# Fitting a helical minibinder to a PNPLA domain

This site poses a problem of mixed chemistry: a binder must cover the nonpolar side chains of a helical surface and neighbouring loop while accommodating the charged and polar groups among them. The target is a PNPLA domain-containing protein from Pleosporales, possibly one domain of it. All structures and outcomes here are computed predictions, untested by experiment.

Target sequence: MPGGLRLLSLDGGGVRGLASLYMLRKILSFVGSPKPCDYFDMICGTSTGGLIAIMLGRLEMTVDQCIEAYIRLMDVVFDPKYKKTLPFKVRNGKVQPRYKTEELEQAIKQVITNAGGTSDDRFRGAKNSVCKTVVIALTAESAIPIRFTDYEKDGEHSNFYNEVRIWEVARATSAATSFFAPMKINHAGEPRCFVDAGLGHNNPIEEIYLEAKEKLGKPEIPFDDQIRILVSIGTGKPALQDFGKSVTEVAKSIVRIASETQKTANKFYEMHQELADRDGYFRLNPPDLSEVLLDEASKKNIIASRSEAYGNDPETKNILRRWVAAAGNEQSVLTLAVVDDFS

Starting binder, 92 residues: MEEPRKRLRELMEEMEEVLKELKELIEEMEPEDYPEIIKVAKEAIASAEEALEIMRNNPGASNQEVVEQTELVLEALKRLKKALEREIEKRQ

The predicted pose of the binder on its target:
Amino acid sequence: MPGGLRLLSLDGGGVRGLASLYMLRKILSFVGSPKPCDYFDMICGTSTGGLIAIMLGRLEMTVDQCIEAYIRLMDVVFDPKYKKTLPFKVRNGKVQPRYKTEELEQAIKQVITNAGGTSDDRFRGAKNSVCKTVVIALTAESAIPIRFTDYEKDGEHSNFYNEVRIWEVARATSAATSFFAPMKINHAGEPRCFVDAGLGHNNPIEEIYLEAKEKLGKPEIPFDDQIRILVSIGTGKPALQDFGKSVTEVAKSIVRIASETQKTANKFYEMHQELADRDGYFRLNPPDLSEVLLDEASKKNIIASRSEAYGNDPETKNILRRWVAAAGNEQSVLTLAVVDDFS
Amino acid sequence: MEEPRKRLRELMEEMEEVLKELKELIEEMEPEDYPEIIKVAKEAIASAEEALEIMRNNPGASNQEVVEQTELVLEALKRLKKALEREIEKRQ
């Protein structure tokens, strides 16, 4: 009965990734505040969620360590003095990045060294926990999702993924085309180019489900029955961005976002309703961040306060009570009373 | 619980169909198409608003992910409607 898998899915969202970390800290406080890599069997993230997945899973940070590292990273990378103020137009058929890619790369390497590693450590390098880390990026040419893993996978016919470095994976998942340049990686004689998963793949819930089934699943039992807890944490509602000047370009962008968002929400929930109904799937997504843009690092205090308010909302407290019951199995009455006494 | 979930599924299917229709209308839209696009967007807005009301009144009928994504769709559709309405007014 309790031997099922614990899985963590982390959305992208730029500086709004702080909301995911605050929420993760809150839910883990009900189970003794373990390191995420000691609690989850697999942690998967996209973009900023990918950076967080690296810090928690591959670098084995506590949530508090990750919050501190994430704040420093965002303060350096999105410092207003580095933002280009020129109008962004297609130049020679390509979008120009708004921020210096070198600052992102250096900040990522500093995070790795502050965690006790070297800046050139391999993603599939040694670590203490058995937690599996999965980071999503897209191929630049075809926009096909690629799963970077910090473990070996059967059926790989090249050494490319064994050679990639932690910082290269972090950079690949963070290569948002409007902010940073695509990431070119060349190992084992195989050059490859990656971009951020973008707006259409910001929630990696399907990717972690499929990867966990492939890597951890036993084929004789339906995989949903092997999941003890699947937690999906969002970064709040994104602000709609101005994608063009003509009404036609704006309309196409808005409808594309609406269509992709609706499809993702319906598909996973519909396919896994029984998992959700038995408290095996939890989605936590703080609202009221629609006015915080992806690169507004100066709004960290707003993100913190709205994440706290979300945690104290009565509907959220009911979700947290169900979480505590499902995650603890043998929870004390005192633990449940603490949830009710939050003020 | 089965009745709110059944109605919610119907609304989500209606929204998906309307969004597909809207995408096709926008692919080669001309200014003379704006009123029809607004009309179709209003249908999706109405369905999204009813779905959100059902989820607010019946917390067990859905989850927060569906609520959040439905709110985003609603906001996107309202911005589309307003943008097209402004263009119609500019042509008058």

Each variant makes one edit to the incumbent, the best binder so far.

## Helix 1 at the target's central helix

Q: Binder L19 rests against target A258 and Q262. What does L19→W do?

A: The variant is predicted to bind far worse, with no reliable placement on the target. The indole may be too bulky between the helices.

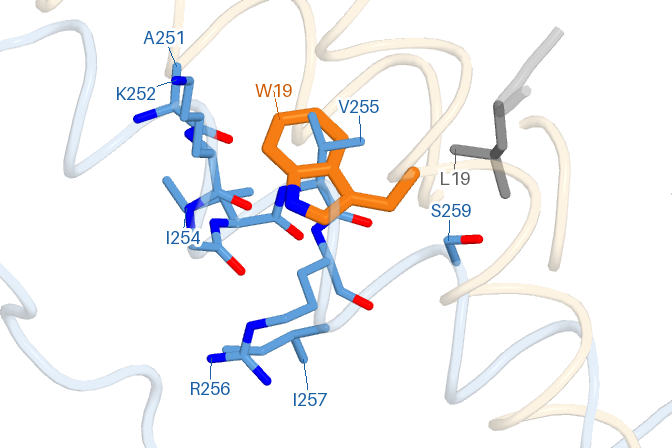
L19→W overlaid on the earlier pose near target V255 and S259, with the old side chain gray, the new orange and the target blue. Here and below, any dashes link polar atoms that lie close in one sampled model; only those that persist from model to model count as bonds in the text.

Q: What about L19→E, beside the same target A258 and Q262?

A: A large loss is predicted, and the pose is uncertain. Burying a carboxylate where leucine sits is probably costly.

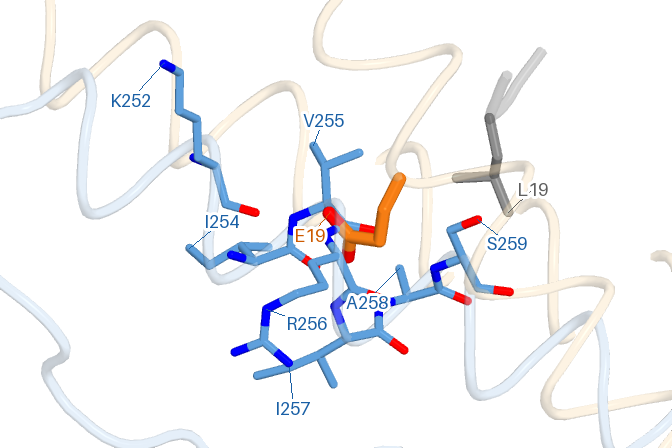
L19→E overlaid on the earlier pose near target V255 and A258.

## The start of helix 3

Q: Binder E65 hydrogen-bonds to target N203 and Y281 and lies against R283. How does E65→W fare?

A: It underperforms badly in silico, finding no convincing pose. A large ring likely fits poorly among these polar partners.

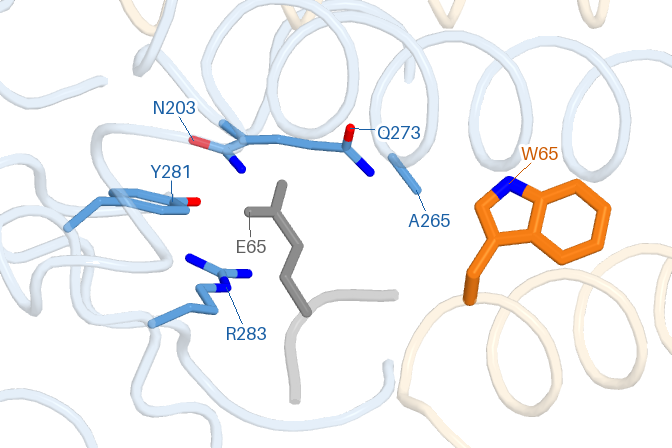
E65→W overlaid on the earlier pose near target N203, Y281 and R283.

Q: Binder V66 only grazes target A265. What follows from V66→E?

A: The edit is expected to hurt greatly, leaving the placement unresolved. Even this light contact may be too sheltered for a charge.

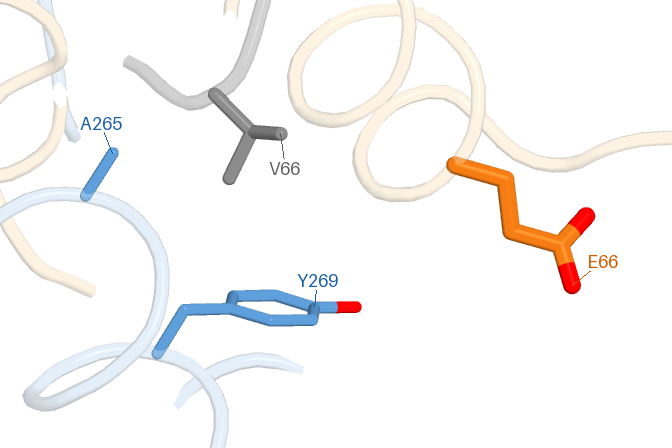
V66→E overlaid on the earlier pose near target A265 and Y269.

Q: Binder N63, in the preceding loop, touches target Y269. What does N63→I change?

A: Predicted binding is about level, so the incumbent stays. The pose differs, however, and I63 has no consistent target partner.

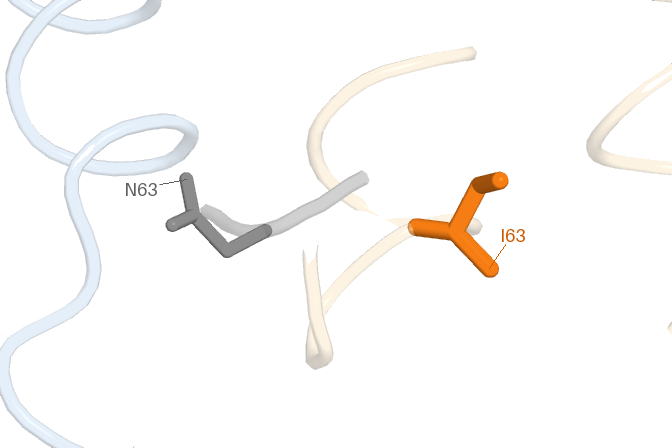
N63→I with the old binder overlaid on the new pose and no target residue close enough to draw.

## Helix 3 at the target loop

Q: Binder L72 sits against target P238, L240 and T261. How does L72→Y compare?

A: It outperforms in silico and becomes the incumbent. Y72 keeps those partners, adds target K237 and I257, and hydrogen-bonds to the P238 backbone, plausibly filling the space between loop and helix better. Binder R9 also meets target E270.

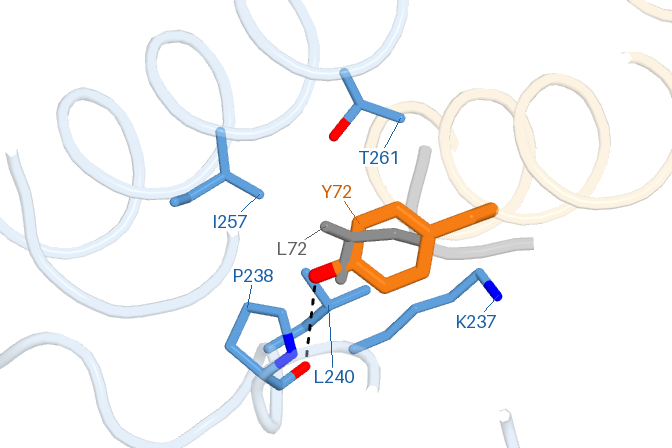
L72→Y with target K237, P238, L240, I257 and T261.

## The far end of the interface

Q: Binder E27 now just brushes target K252. Does E27→S matter?

A: No real change is predicted, and the edit is dropped. S27 brushes the same lysine, suggesting the charge adds little, while binder M12 loses contact with target N266.

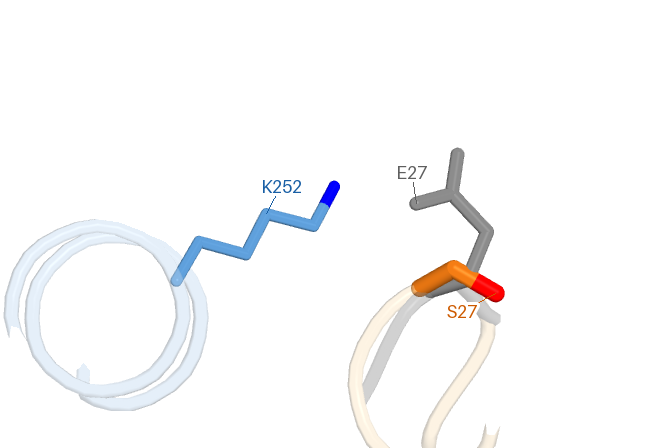
E27→S with target K252.

Q: Binder E87 leans on target V247. What about the shorter E87→D?

A: It ties in silico and is not kept. D87 still reaches the valine, so length seems unimportant here, though binder L80 parts from target I254.

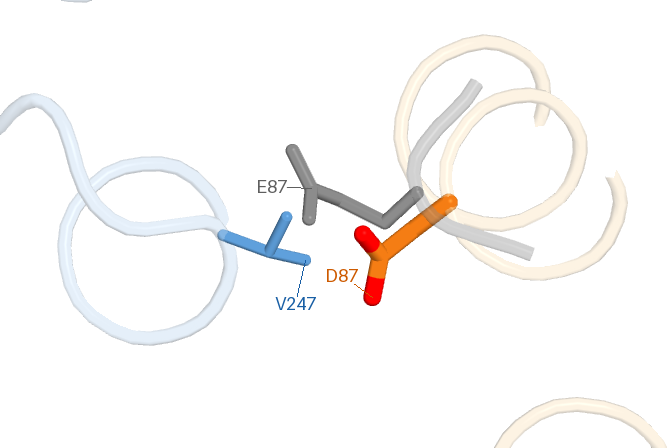
E87→D with target V247.

## Along helix 3

Q: Binder Y72 touches target K237, P238, L240, I257 and T261 and bonds to the P238 backbone. What does Y72→F do?

A: Predicted binding falls sharply, with no dependable pose. The hydroxyl may help seat the ring, but leucine holds a pose without one, so the size of the loss is unexplained.

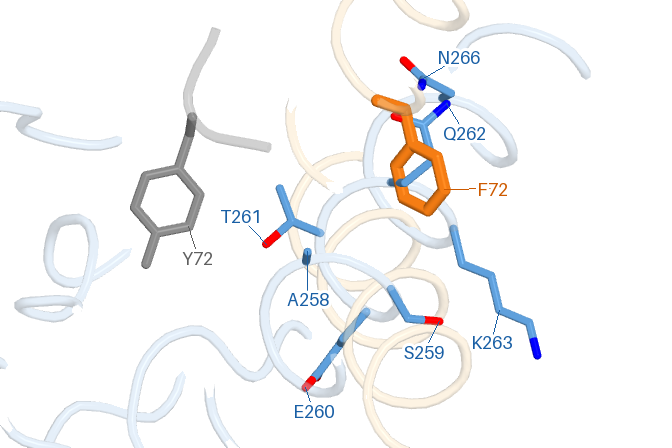
Y72→F overlaid on the earlier pose near target A258, T261 and Q262.

Q: Binder T70 makes glancing contact with target N266. How does T70→H fare?

A: It is predicted to bind much worse, and no clear pose emerges. The imidazole may crowd the target helix.

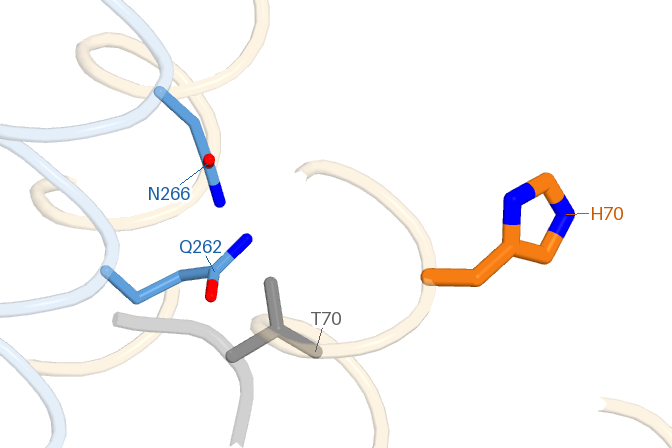
T70→H overlaid on the earlier pose near target Q262 and N266.

Q: Binder R79 lies against target L240. What happens with R79→K?

A: A gain is predicted, and the edit joins Y72 in the incumbent. K79 keeps that contact and hydrogen-bonds to the L240 backbone, perhaps because its compact amine fits the loop better. Binder L8 gains target Y269, and binder M12 gains target A265 and a backbone bond with N266. Binder R9, N63 and E65 lose packing with target E270, Y269 and R283, respectively, so the benefit may not be purely local.

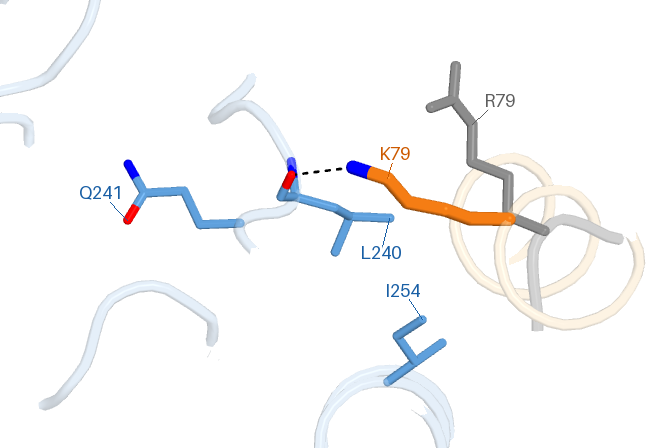
R79→K with target L240, Q241 and I254.

Q: Binder E65 now bonds to target N203, touches F268 and Y281, and forms a salt bridge with R283. What does E65→Q bring?

A: The variant is predicted to bind better and takes over as incumbent. Q65 retains target N203 and F268 but gives up Y281 and the salt bridge. A neutral amide may be cheaper to bury while still hydrogen-bonding.

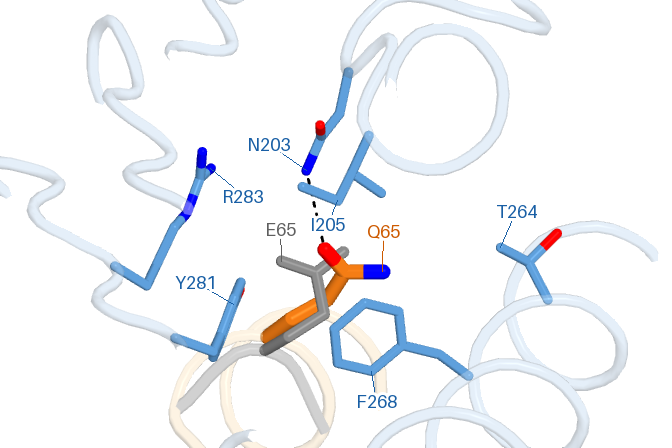
E65→Q with target N203, F268, Y281 and R283.

## The first half of helix 1

Q: Binder M15 nestles against target Q262. What comes of M15→Q?

A: It underperforms by a wide margin in silico. Q15 has no lasting contact, and the pose shifts: binder I37, V40 and A44 meet target V247 or A251, while binder R5, L8 and R9 leave target D277 or Y269. Methionine's nonpolar chain probably helps hold helix 1 in place.

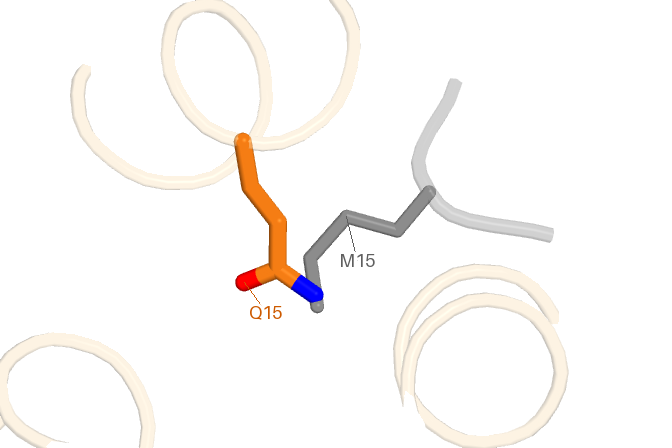
M15→Q with the old binder overlaid on the new pose and no target residue close enough to draw.

Q: Binder R5 forms a salt bridge with target D277. How does R5→Q compare?

A: The predicted loss is large. Q5 merely skims target Y269, and binder N63 loses target Q273 and Y281, though binder Q65 picks up Y281. The charge pair likely anchors this end.

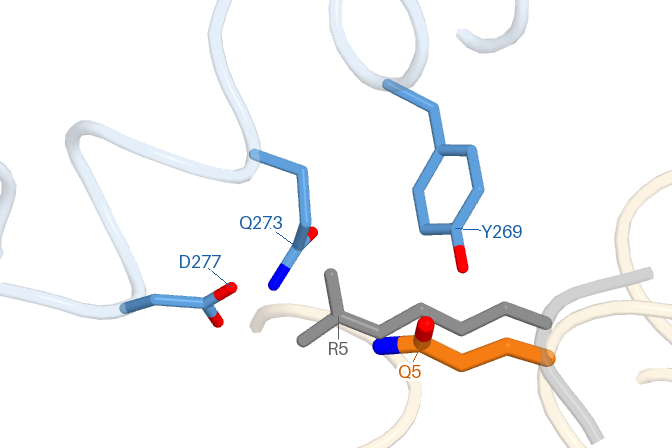
R5→Q with target Y269, Q273 and D277.

## Helix 3 at the target's strand, loops and central helix

Q: Binder E68 pairs with target R283 and hydrogen-bonds to N285. What does E68→R do?

A: It is expected to hurt considerably. R68 pairs with target E315 instead, probably repelled by R283. Binder N63 and Q64 trade target Q273, Y281 and R283 for A276 and I319, and binder E13 approaches the like-charged target E270.

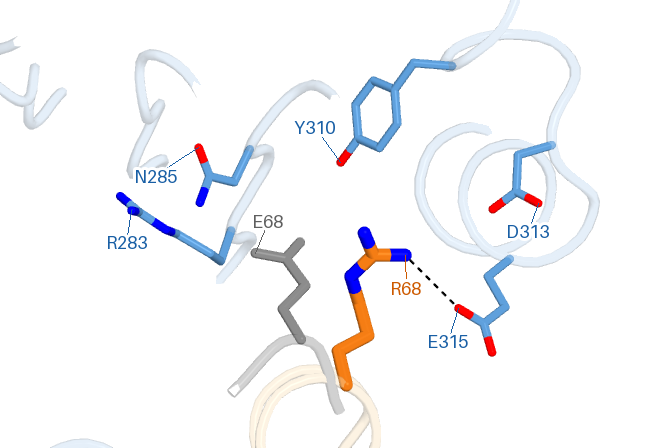
E68→R with target R283, N285 and E315.

Q: Binder Y72 now rests on target P238, L240, I257 and T261. What about Y72→R?

A: Far weaker binding is predicted. R72 only grazes target P238 and L240, and binder R9, N63 and E68 lose contacts with target Y269, Q273 and R283, respectively. A flexible cation seems ill suited to this largely nonpolar hollow.

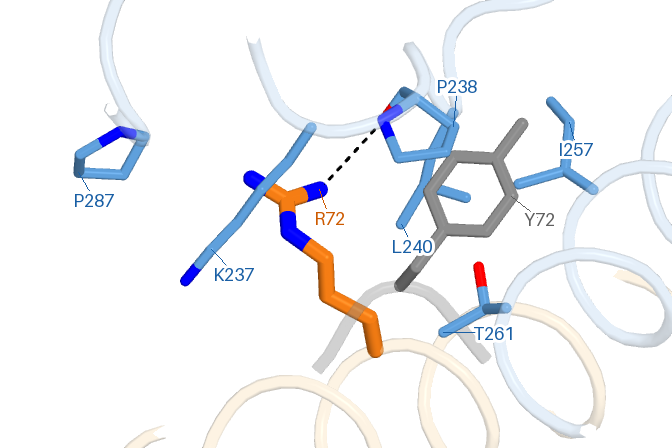
Y72→R with target P238, L240, I257 and T261.

Q: Binder Q69 touches target T261 and A265, bonding to the A265 backbone. How does Q69→Y fare?

A: In silico, it underperforms heavily. Y69 lies against target E260, T261 and T264, without the backbone bond. The pose shifts, drawing binder I37, V40 and A44 onto the target and breaking contacts from binder R5, L8 and R9. The ring probably cannot fit where the amide does.

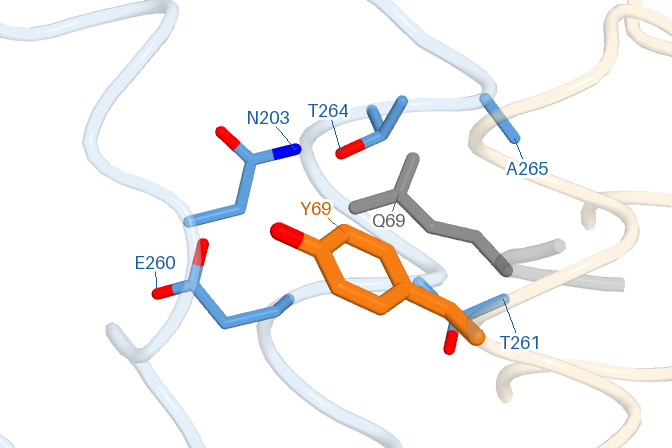
Q69→Y with target E260, T261, T264 and A265.

## What the target wants

The best design carries L72→Y, R79→K and E65→Q. It is predicted to bind far better than the start, with a confidently modelled interface.

Final binder: MEEPRKRLRELMEEMEEVLKELKELIEEMEPEDYPEIIKVAKEAIASAEEALEIMRNNPGASNQQVVEQTEYVLEALKKLKKALEREIEKRQ

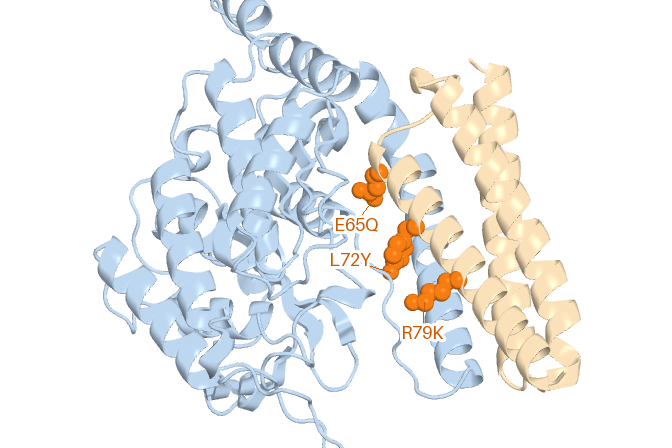
The final complex, with the target pale blue, the binder pale orange and the changed side chains as orange spheres.

Along the target's central helix, the predictions favor nonpolar binder side chains of moderate size: M15 and L19 against target Q262 and A258, and V66 near Y269. At the target loop they favor tyrosine at binder 72 over leucine, phenylalanine or arginine, although its hydrogen bond is absent from the final model. They also favor binder K79, which bonds to the target L240 backbone and, in the final model, pairs with D242.

Polar positions call for specific partners: binder R5 for target D277, binder E68 for target R283, and glutamines at binder 65 and 69 for target N203 and the A265 backbone. Binder 27, 63 and 87 tolerate the edits tried, though the pose changes with I63.

The predictions disfavor bulky rings at binder 19, 65, 69 and 70, acids at 19 and 66, glutamine at 5 and 15, and a reversed charge at 68.